Scientist: The surface this binder covers is a patch of helices and a loop near the end of the target's chain. The target is a phage gp6-like head-tail connector protein from Fusobacteriales, possibly one domain of it.

Target sequence: MKIEKYSNKMQKFLKQEYGEKEKINNALNIFIQEGKDIAQTMGIEDLTDDNVLLELYAEYRIYSAMGNEKIASFKLSSFNNLIKGILELEKRRSSEKKQAKKKGMLIFNE

Starting design, a 75-residue minibinder: SMSNKQLQEKALALFREGKSLARAGGTKAQFEAVLAELKETLAAAKNQPEPDDFVIDFVEALIAGAEEKIRRMGN

Structure prediction before any mutation:
Amino acid sequence: MKIEKYSNKMQKFLKQEYGEKEKINNALNIFIQEGKDIAQTMGIEDLTDDNVLLELYAEYRIYSAMGNEKIASFKLSSFNNLIKGILELEKRRSSEKKQAKKKGMLIFNE
Amino acid sequence: SMSNKQLQEKALALFREGKSLARAGGTKAQFEAVLAELKETLAAAKNQPEPDDFVIDFVEALIAGAEEKIRRMGN
Repeated sequence: MKIEKYSNKMQKFLKQEYGEKEKINNALNIFIQEGKDIAQTMGIEDLTDDNVLLELYAEYRIYSAMGNEKIASFKLSSFNNLIKGILELEKRRSSEKKQAKKKGMLIFNE
Repeated sequence: SMSNKQLQEKALALFREGKSLARAGGTKAQFEAVLAELKETLAAAKNQPEPDDFVIDFVEALIAGAEEKIRRMGN
């Protein structure tokens, strides 16, 4: 259950904003898919829906919708830094920058 | 002028707009408008006092995507 992964504060906001569990799950799925698309654009592969990276992005969207720009900015920075860390671990920064550009060429070809 | 975080927010908005256009079958002119804004965003990101490499890399990837989409739509 995706909503249970988030703090009680975020769960309360999601229930207030979207009401029904189905609508909450749809919003969370949109956020997760956006995070996936961004990470893949940057060169990251093999992401599952329950990845901590995607949770950071969804939390960014939730706190942004709550109007808490300080926490939203922190979550977005955490998302960016984790992507950088994953790419640096592979020790292929220039190769992955080139690969990210190549993958970005297809981002709008649906 | 815009901060690095504001530039990333603009890049995310342009990313979402481009995805929506792709899903809806947007026109070449609409993708050209997105591309123009992405190029402005890239220039601003590179001119920051402390440029954010993530923002630059992300916007460059989006530019490549918009250019490829436009190329595939034109002859």

Colleague: All the structures and binding effects here are computed predictions, not measurements.

Scientist: What does swapping lysine 5 to phenylalanine do, in the binder's first helix?

Colleague: It is predicted to strengthen binding. Lys5 hydrogen bonds to target Ser77, whereas the ring lies against target Tyr60, Ala72, Ser73 and Leu76. Covering that largely nonpolar patch probably outweighs the lost bond. This becomes the working design, the base for further swaps.

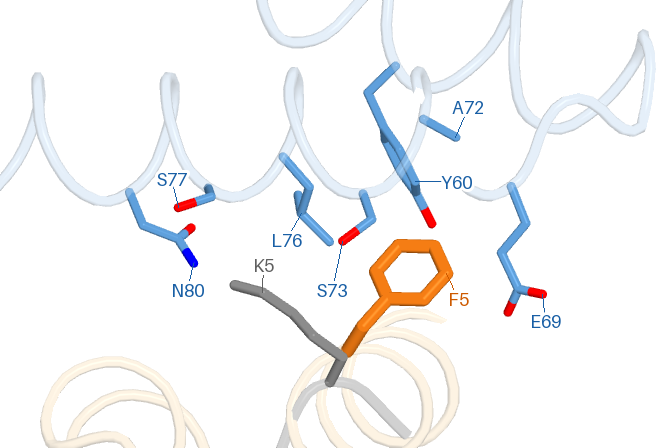
Lysine 5 to phenylalanine, with the old side chain gray, the new one orange, and target residues including Tyr60, Leu76 and Ser77 blue. These views use one predicted model apiece and draw its polar contacts as dashes; the discussion ignores those that don't recur across predictions.

Scientist: And glutamate 9 to alanine, a turn along?

Colleague: That ranks far lower. Glu9 rests against target Tyr60 and hydrogen bonds to it, while alanine hardly reaches it. That pairing seems worth keeping, even with the target's negative Glu69 nearby.

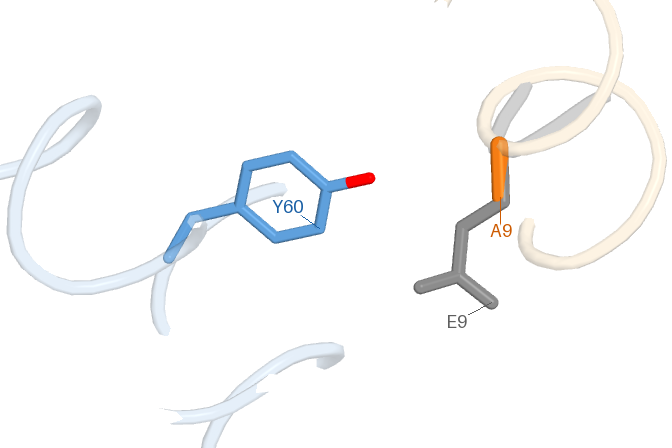
Glutamate 9 to alanine, beside target Tyr60.

Scientist: What about phenylalanine 58 to aspartate, in the third helix?

Colleague: The variant is far less likely to bind, by the model. Phe58 covers target Ile38, Thr41 and Met42. No reliable placement emerges for the variant, so I can only infer that a small, charged group suits this greasy patch poorly.

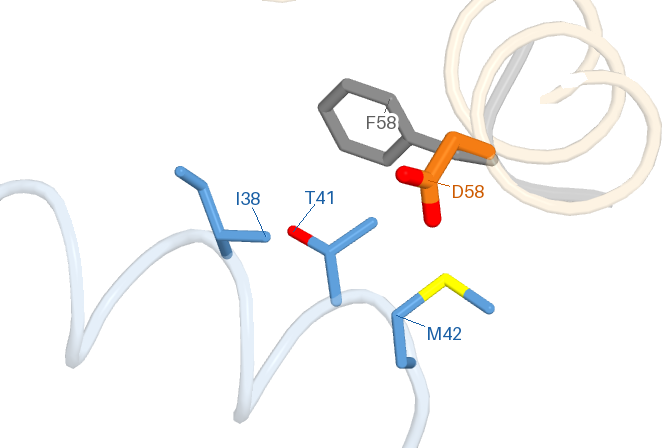
Phenylalanine 58 to aspartate, overlaid on the earlier pose by target Ile38, Thr41 and Met42.

Scientist: Back in the first helix, how does glutamine 8 to serine fare?

Colleague: It ranks lower. Gln8 hydrogen bonds to target Asn80 and leans on target Leu76. The shorter serine keeps the bond but loses Leu76, which may be the cost.

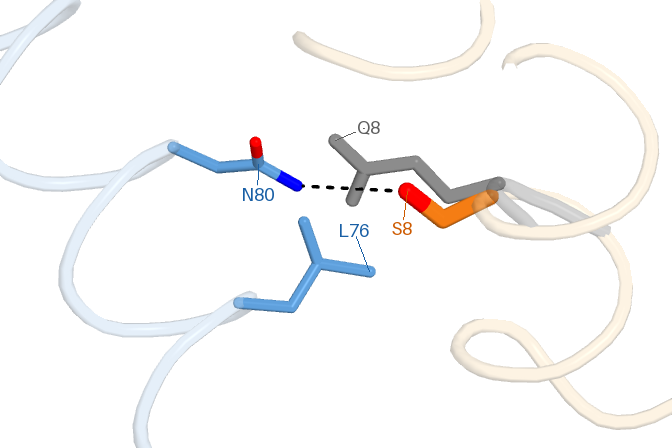
Glutamine 8 to serine, with target Leu76 and Asn80.

Scientist: And glutamine 8 to tyrosine?

Colleague: Predicted binding is about unchanged. Tyrosine touches target Leu76 and Asn80 and hydrogen bonds to the latter, apparently doing both of glutamine's jobs. The working design keeps Gln8.

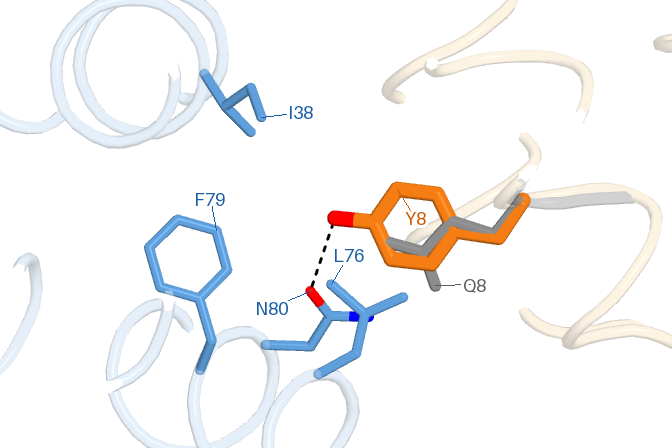
Glutamine 8 to tyrosine, among target Ile38, Leu76, Phe79 and Asn80.

Scientist: What of glutamine 8 to isoleucine?

Colleague: That is predicted to weaken binding greatly. Isoleucine still meets target Leu76, but its side chain cannot hydrogen bond to Asn80. Together, these trials suggest that both contacts matter, the bond more so.

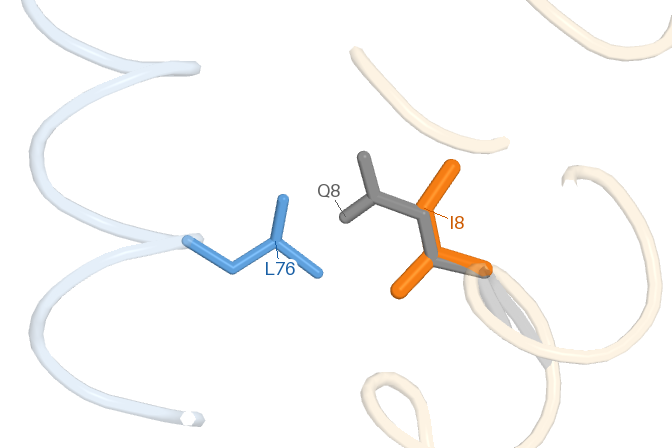
Glutamine 8 to isoleucine, next to target Leu76.

Scientist: How about phenylalanine 54 to leucine, early in the third helix?

Colleague: It ranks far lower. Phe54 spans target Met42, Asn80, Ile83 and Lys84, and leucine falls short of Met42. Salt bridges appear elsewhere, including binder Asp53 to target Arg93, but evidently do not compensate.

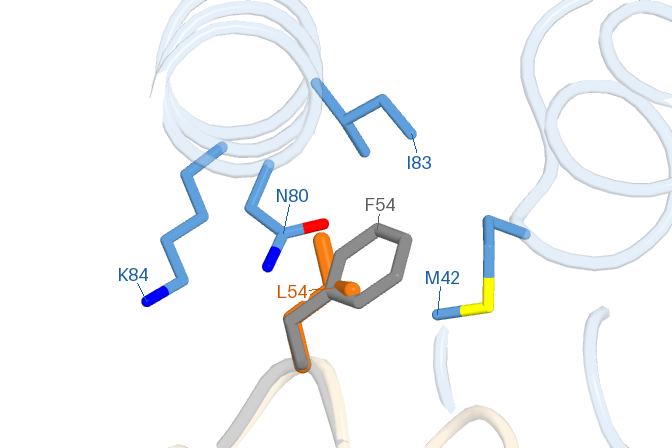
Phenylalanine 54 to leucine, with target Met42, Asn80, Ile83 and Lys84.

Scientist: And phenylalanine 54 to isoleucine?

Colleague: By the model, this is less likely to bind than the working design. Isoleucine reaches the same target residues as the ring, so the contacts alone don't explain it. Perhaps a broad, flat side chain fits them more closely.

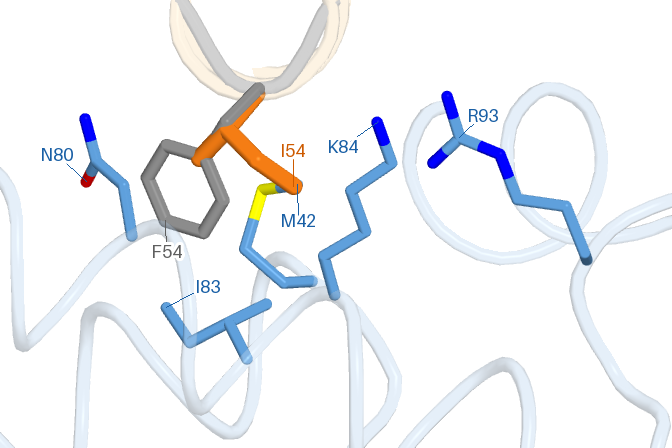
Phenylalanine 54 to isoleucine, with target Met42, Asn80, Ile83, Lys84 and Arg93.

Scientist: What happens with phenylalanine 15 to histidine, in the first helix?

Colleague: It is predicted to strengthen binding greatly. Histidine keeps the old ring's contacts with target Asp37 and Ile38 and adds a hydrogen bond to target Thr41. A polar ring plausibly suits this partly polar spot, although binder Arg16 and Lys19 lose their salt bridges to target Glu34 and Asp37. His15 joins the working design.

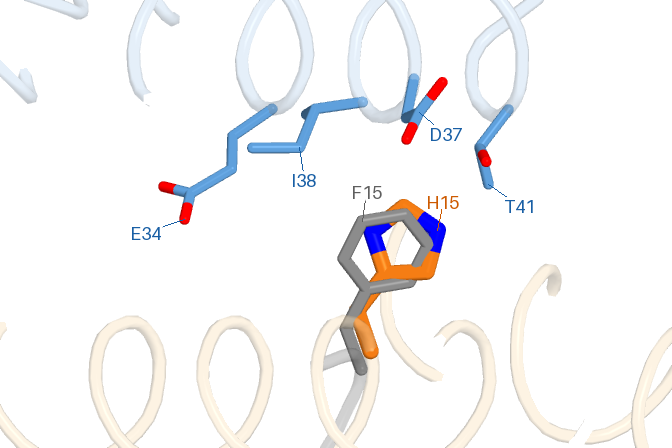
Phenylalanine 15 to histidine, near target Glu34, Asp37, Ile38 and Thr41.

Scientist: Then histidine 15 to glutamate?

Colleague: That ranks far lower. The variant has no dependable pose to compare with histidine's hold on target Asp37, Ile38 and Thr41. Losing the ring and putting a negative charge beside Asp37 are plausible causes.

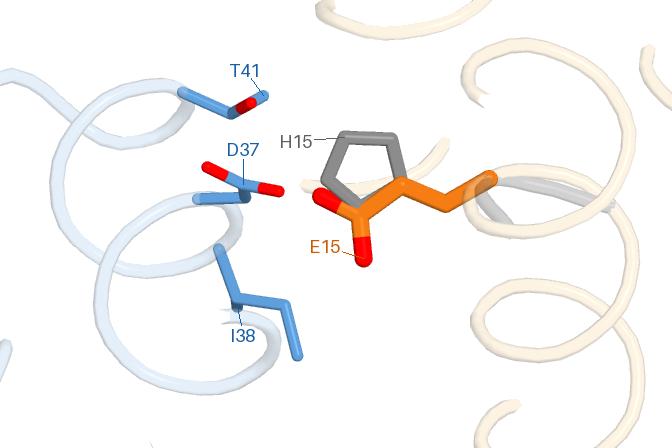
Histidine 15 to glutamate, overlaid on the earlier pose by target Asp37, Ile38 and Thr41.

Scientist: What does leucine 12 to lysine do, in the same helix?

Colleague: It makes the design far less likely to bind, by the model. Leu12 nestles among target Ile38, Tyr60 and Leu76. Lysine hydrogen bonds to target Tyr57 and Tyr60, but loses Leu76 and brings its charge near the target's positive Arg61. Binder His15 also loses its bond to target Thr41. The new bonds probably cannot repay those costs.

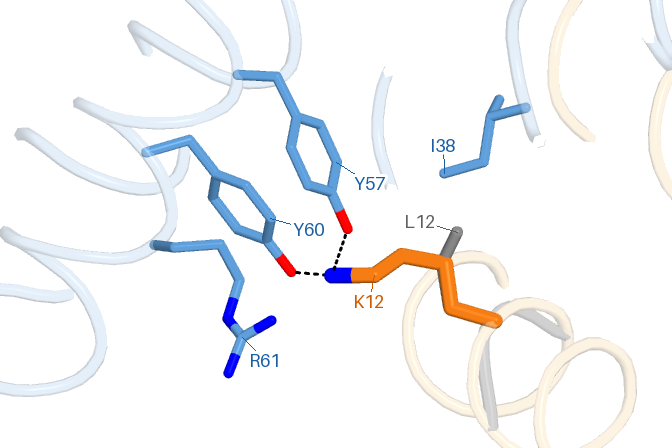
Leucine 12 to lysine, among target Ile38, Tyr57, Tyr60 and Arg61.

Scientist: And aspartate 53 to glutamate, in the third helix?

Colleague: It ranks about the same. Asp53 forms a salt bridge with target Lys84, while glutamate finds no lasting partner, so that bridge seems to contribute little. Asp53 stays.

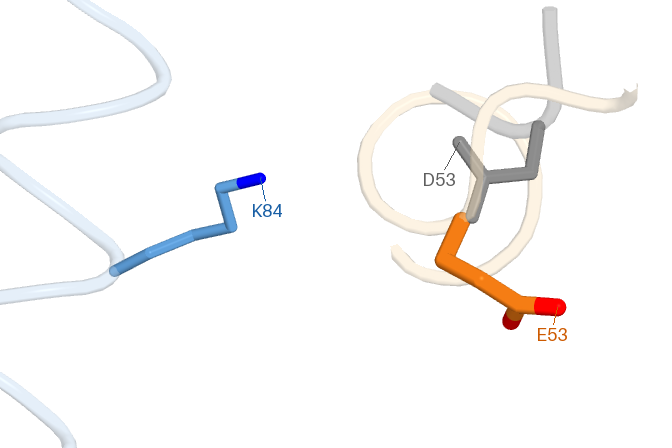
Aspartate 53 to glutamate, with target Lys84.

Scientist: Further along that helix, what about alanine 61 to arginine?

Colleague: The design is more likely to bind, by the model. Alanine only grazes target Thr41. Arginine lies along target Thr41 and Met42 and hydrogen bonds to their backbone, so its length and its bond-donating tip probably both help. The working design takes this swap.

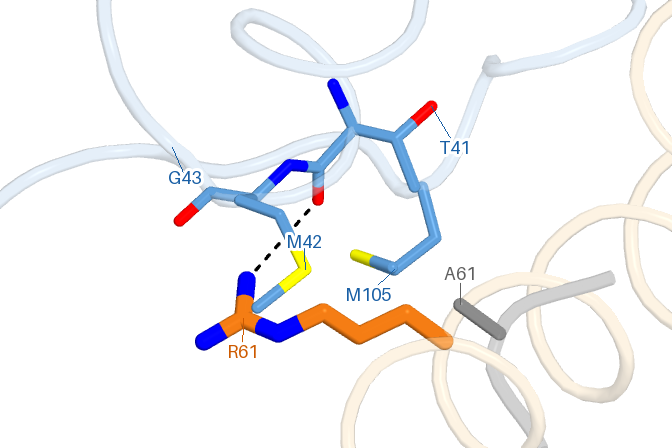
Alanine 61 to arginine, near target Thr41, Met42, Gly43 and Met105.

Scientist: How does leucine 12 to tryptophan fare?

Colleague: It is predicted to weaken binding sharply. Tryptophan keeps leucine's partners, target Ile38, Tyr60 and Leu76, and adds Tyr57 and Phe79. Those contacts don't account for the drop, though the large ring may crowd the site.

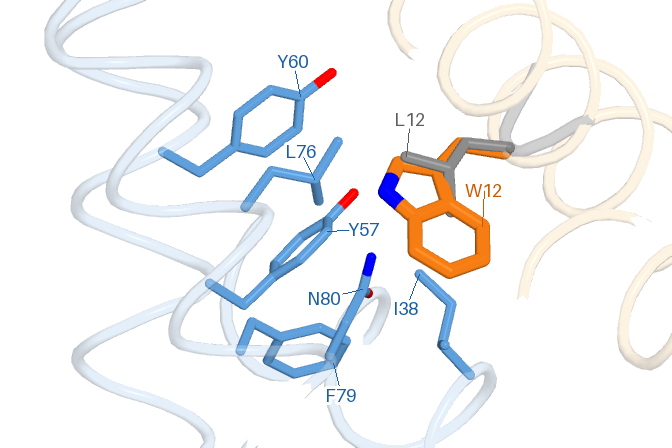
Leucine 12 to tryptophan, among target Ile38, Tyr57, Tyr60, Leu76 and Phe79.

Scientist: What about phenylalanine 54 to valine?

Colleague: That ranks lower. Valine retains target Asn80 and Lys84 but loses Met42 and Ile83, so it seems too short to reach the nonpolar side chains here.

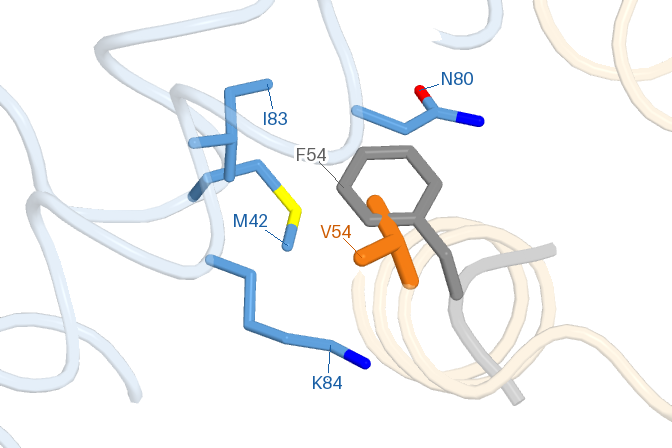
Phenylalanine 54 to valine, with target Met42, Asn80, Ile83 and Lys84.

Scientist: And phenylalanine 54 to asparagine?

Colleague: The swap is predicted to weaken binding. Asparagine likewise touches only target Asn80 and Lys84. A small polar group apparently cannot stand in for the ring against target Met42 and Ile83.

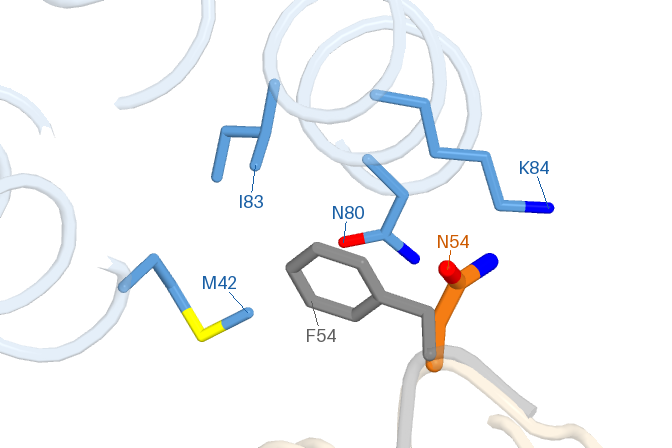
Phenylalanine 54 to asparagine, with target Met42, Asn80, Ile83 and Lys84.

Scientist: What does phenylalanine 54 to isoleucine do now that the binder carries His15 and Arg61?

Colleague: Again it ranks lower. This time isoleucine loses target Met42 and Ile83, keeping Asn80 and Lys84. Since it trails phenylalanine with or without those contacts, the ring's shape may matter in itself.

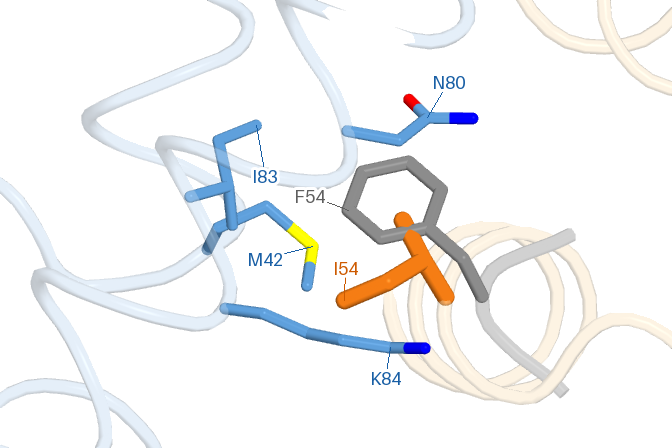
Phenylalanine 54 to isoleucine, with target Met42, Asn80, Ile83 and Lys84.

Scientist: And lysine 19 to tyrosine, in the first helix?

Colleague: That variant is less likely to bind, by the model. Both side chains touch target Asp37 and Ile107. Tyrosine adds target Glu110 but lacks lysine's hydrogen bond to the Ile107 backbone. That bond, and a positive charge amid acidic neighbors, may be why lysine is preferred.

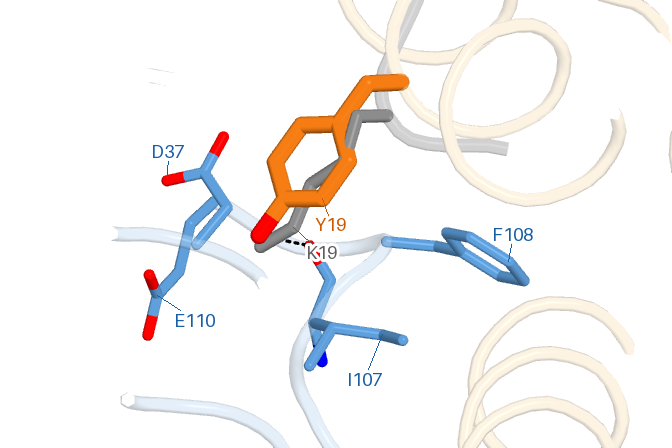
Lysine 19 to tyrosine, near target Asp37, Ile107, Phe108 and Glu110.

Scientist: Which design is best overall?

Colleague: The one combining lysine 5 to phenylalanine, phenylalanine 15 to histidine and alanine 61 to arginine. It ranks far higher than the start, and its interface is predicted with confidence.

Its sequence: SMSNFQLQEKALALHREGKSLARAGGTKAQFEAVLAELKETLAAAKNQPEPDDFVIDFVERLIAGAEEKIRRMGN

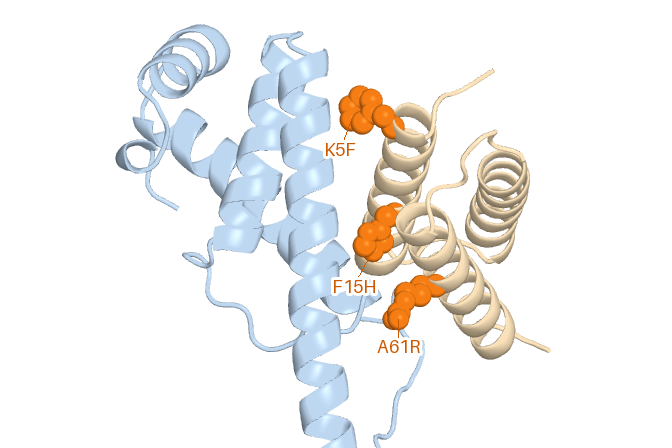
The whole final complex, with the target pale blue, the binder pale orange and the side chains that differ from the start as orange spheres.

Scientist: So what does this target want from a binder?

Colleague: The predictions favor well-fitted nonpolar side chains against the target's helices: binder Phe5 and Leu12 on target Tyr60 and Leu76, binder Phe54 between target Met42 and Ile83, and binder Phe58 over target Ile38 and Met42. Around them, they favor side chains that both lie against the target and hydrogen bond to it. On the binder, that means glutamine or tyrosine at 8, glutamate at 9 and histidine at 15, with lysine at 19 and arginine at 61 reaching the target's backbone. Binder Ala22, Phe31, Ala66 and Lys69 surround Phe108 in the target's loop, though no trial tests them.

The predictions argue against a negative charge at binder positions 15 or 58, a positive charge or bulky ring at 12, smaller replacements for the ring at 54, and giving up the hydrogen bonds at 8, 9 or 19.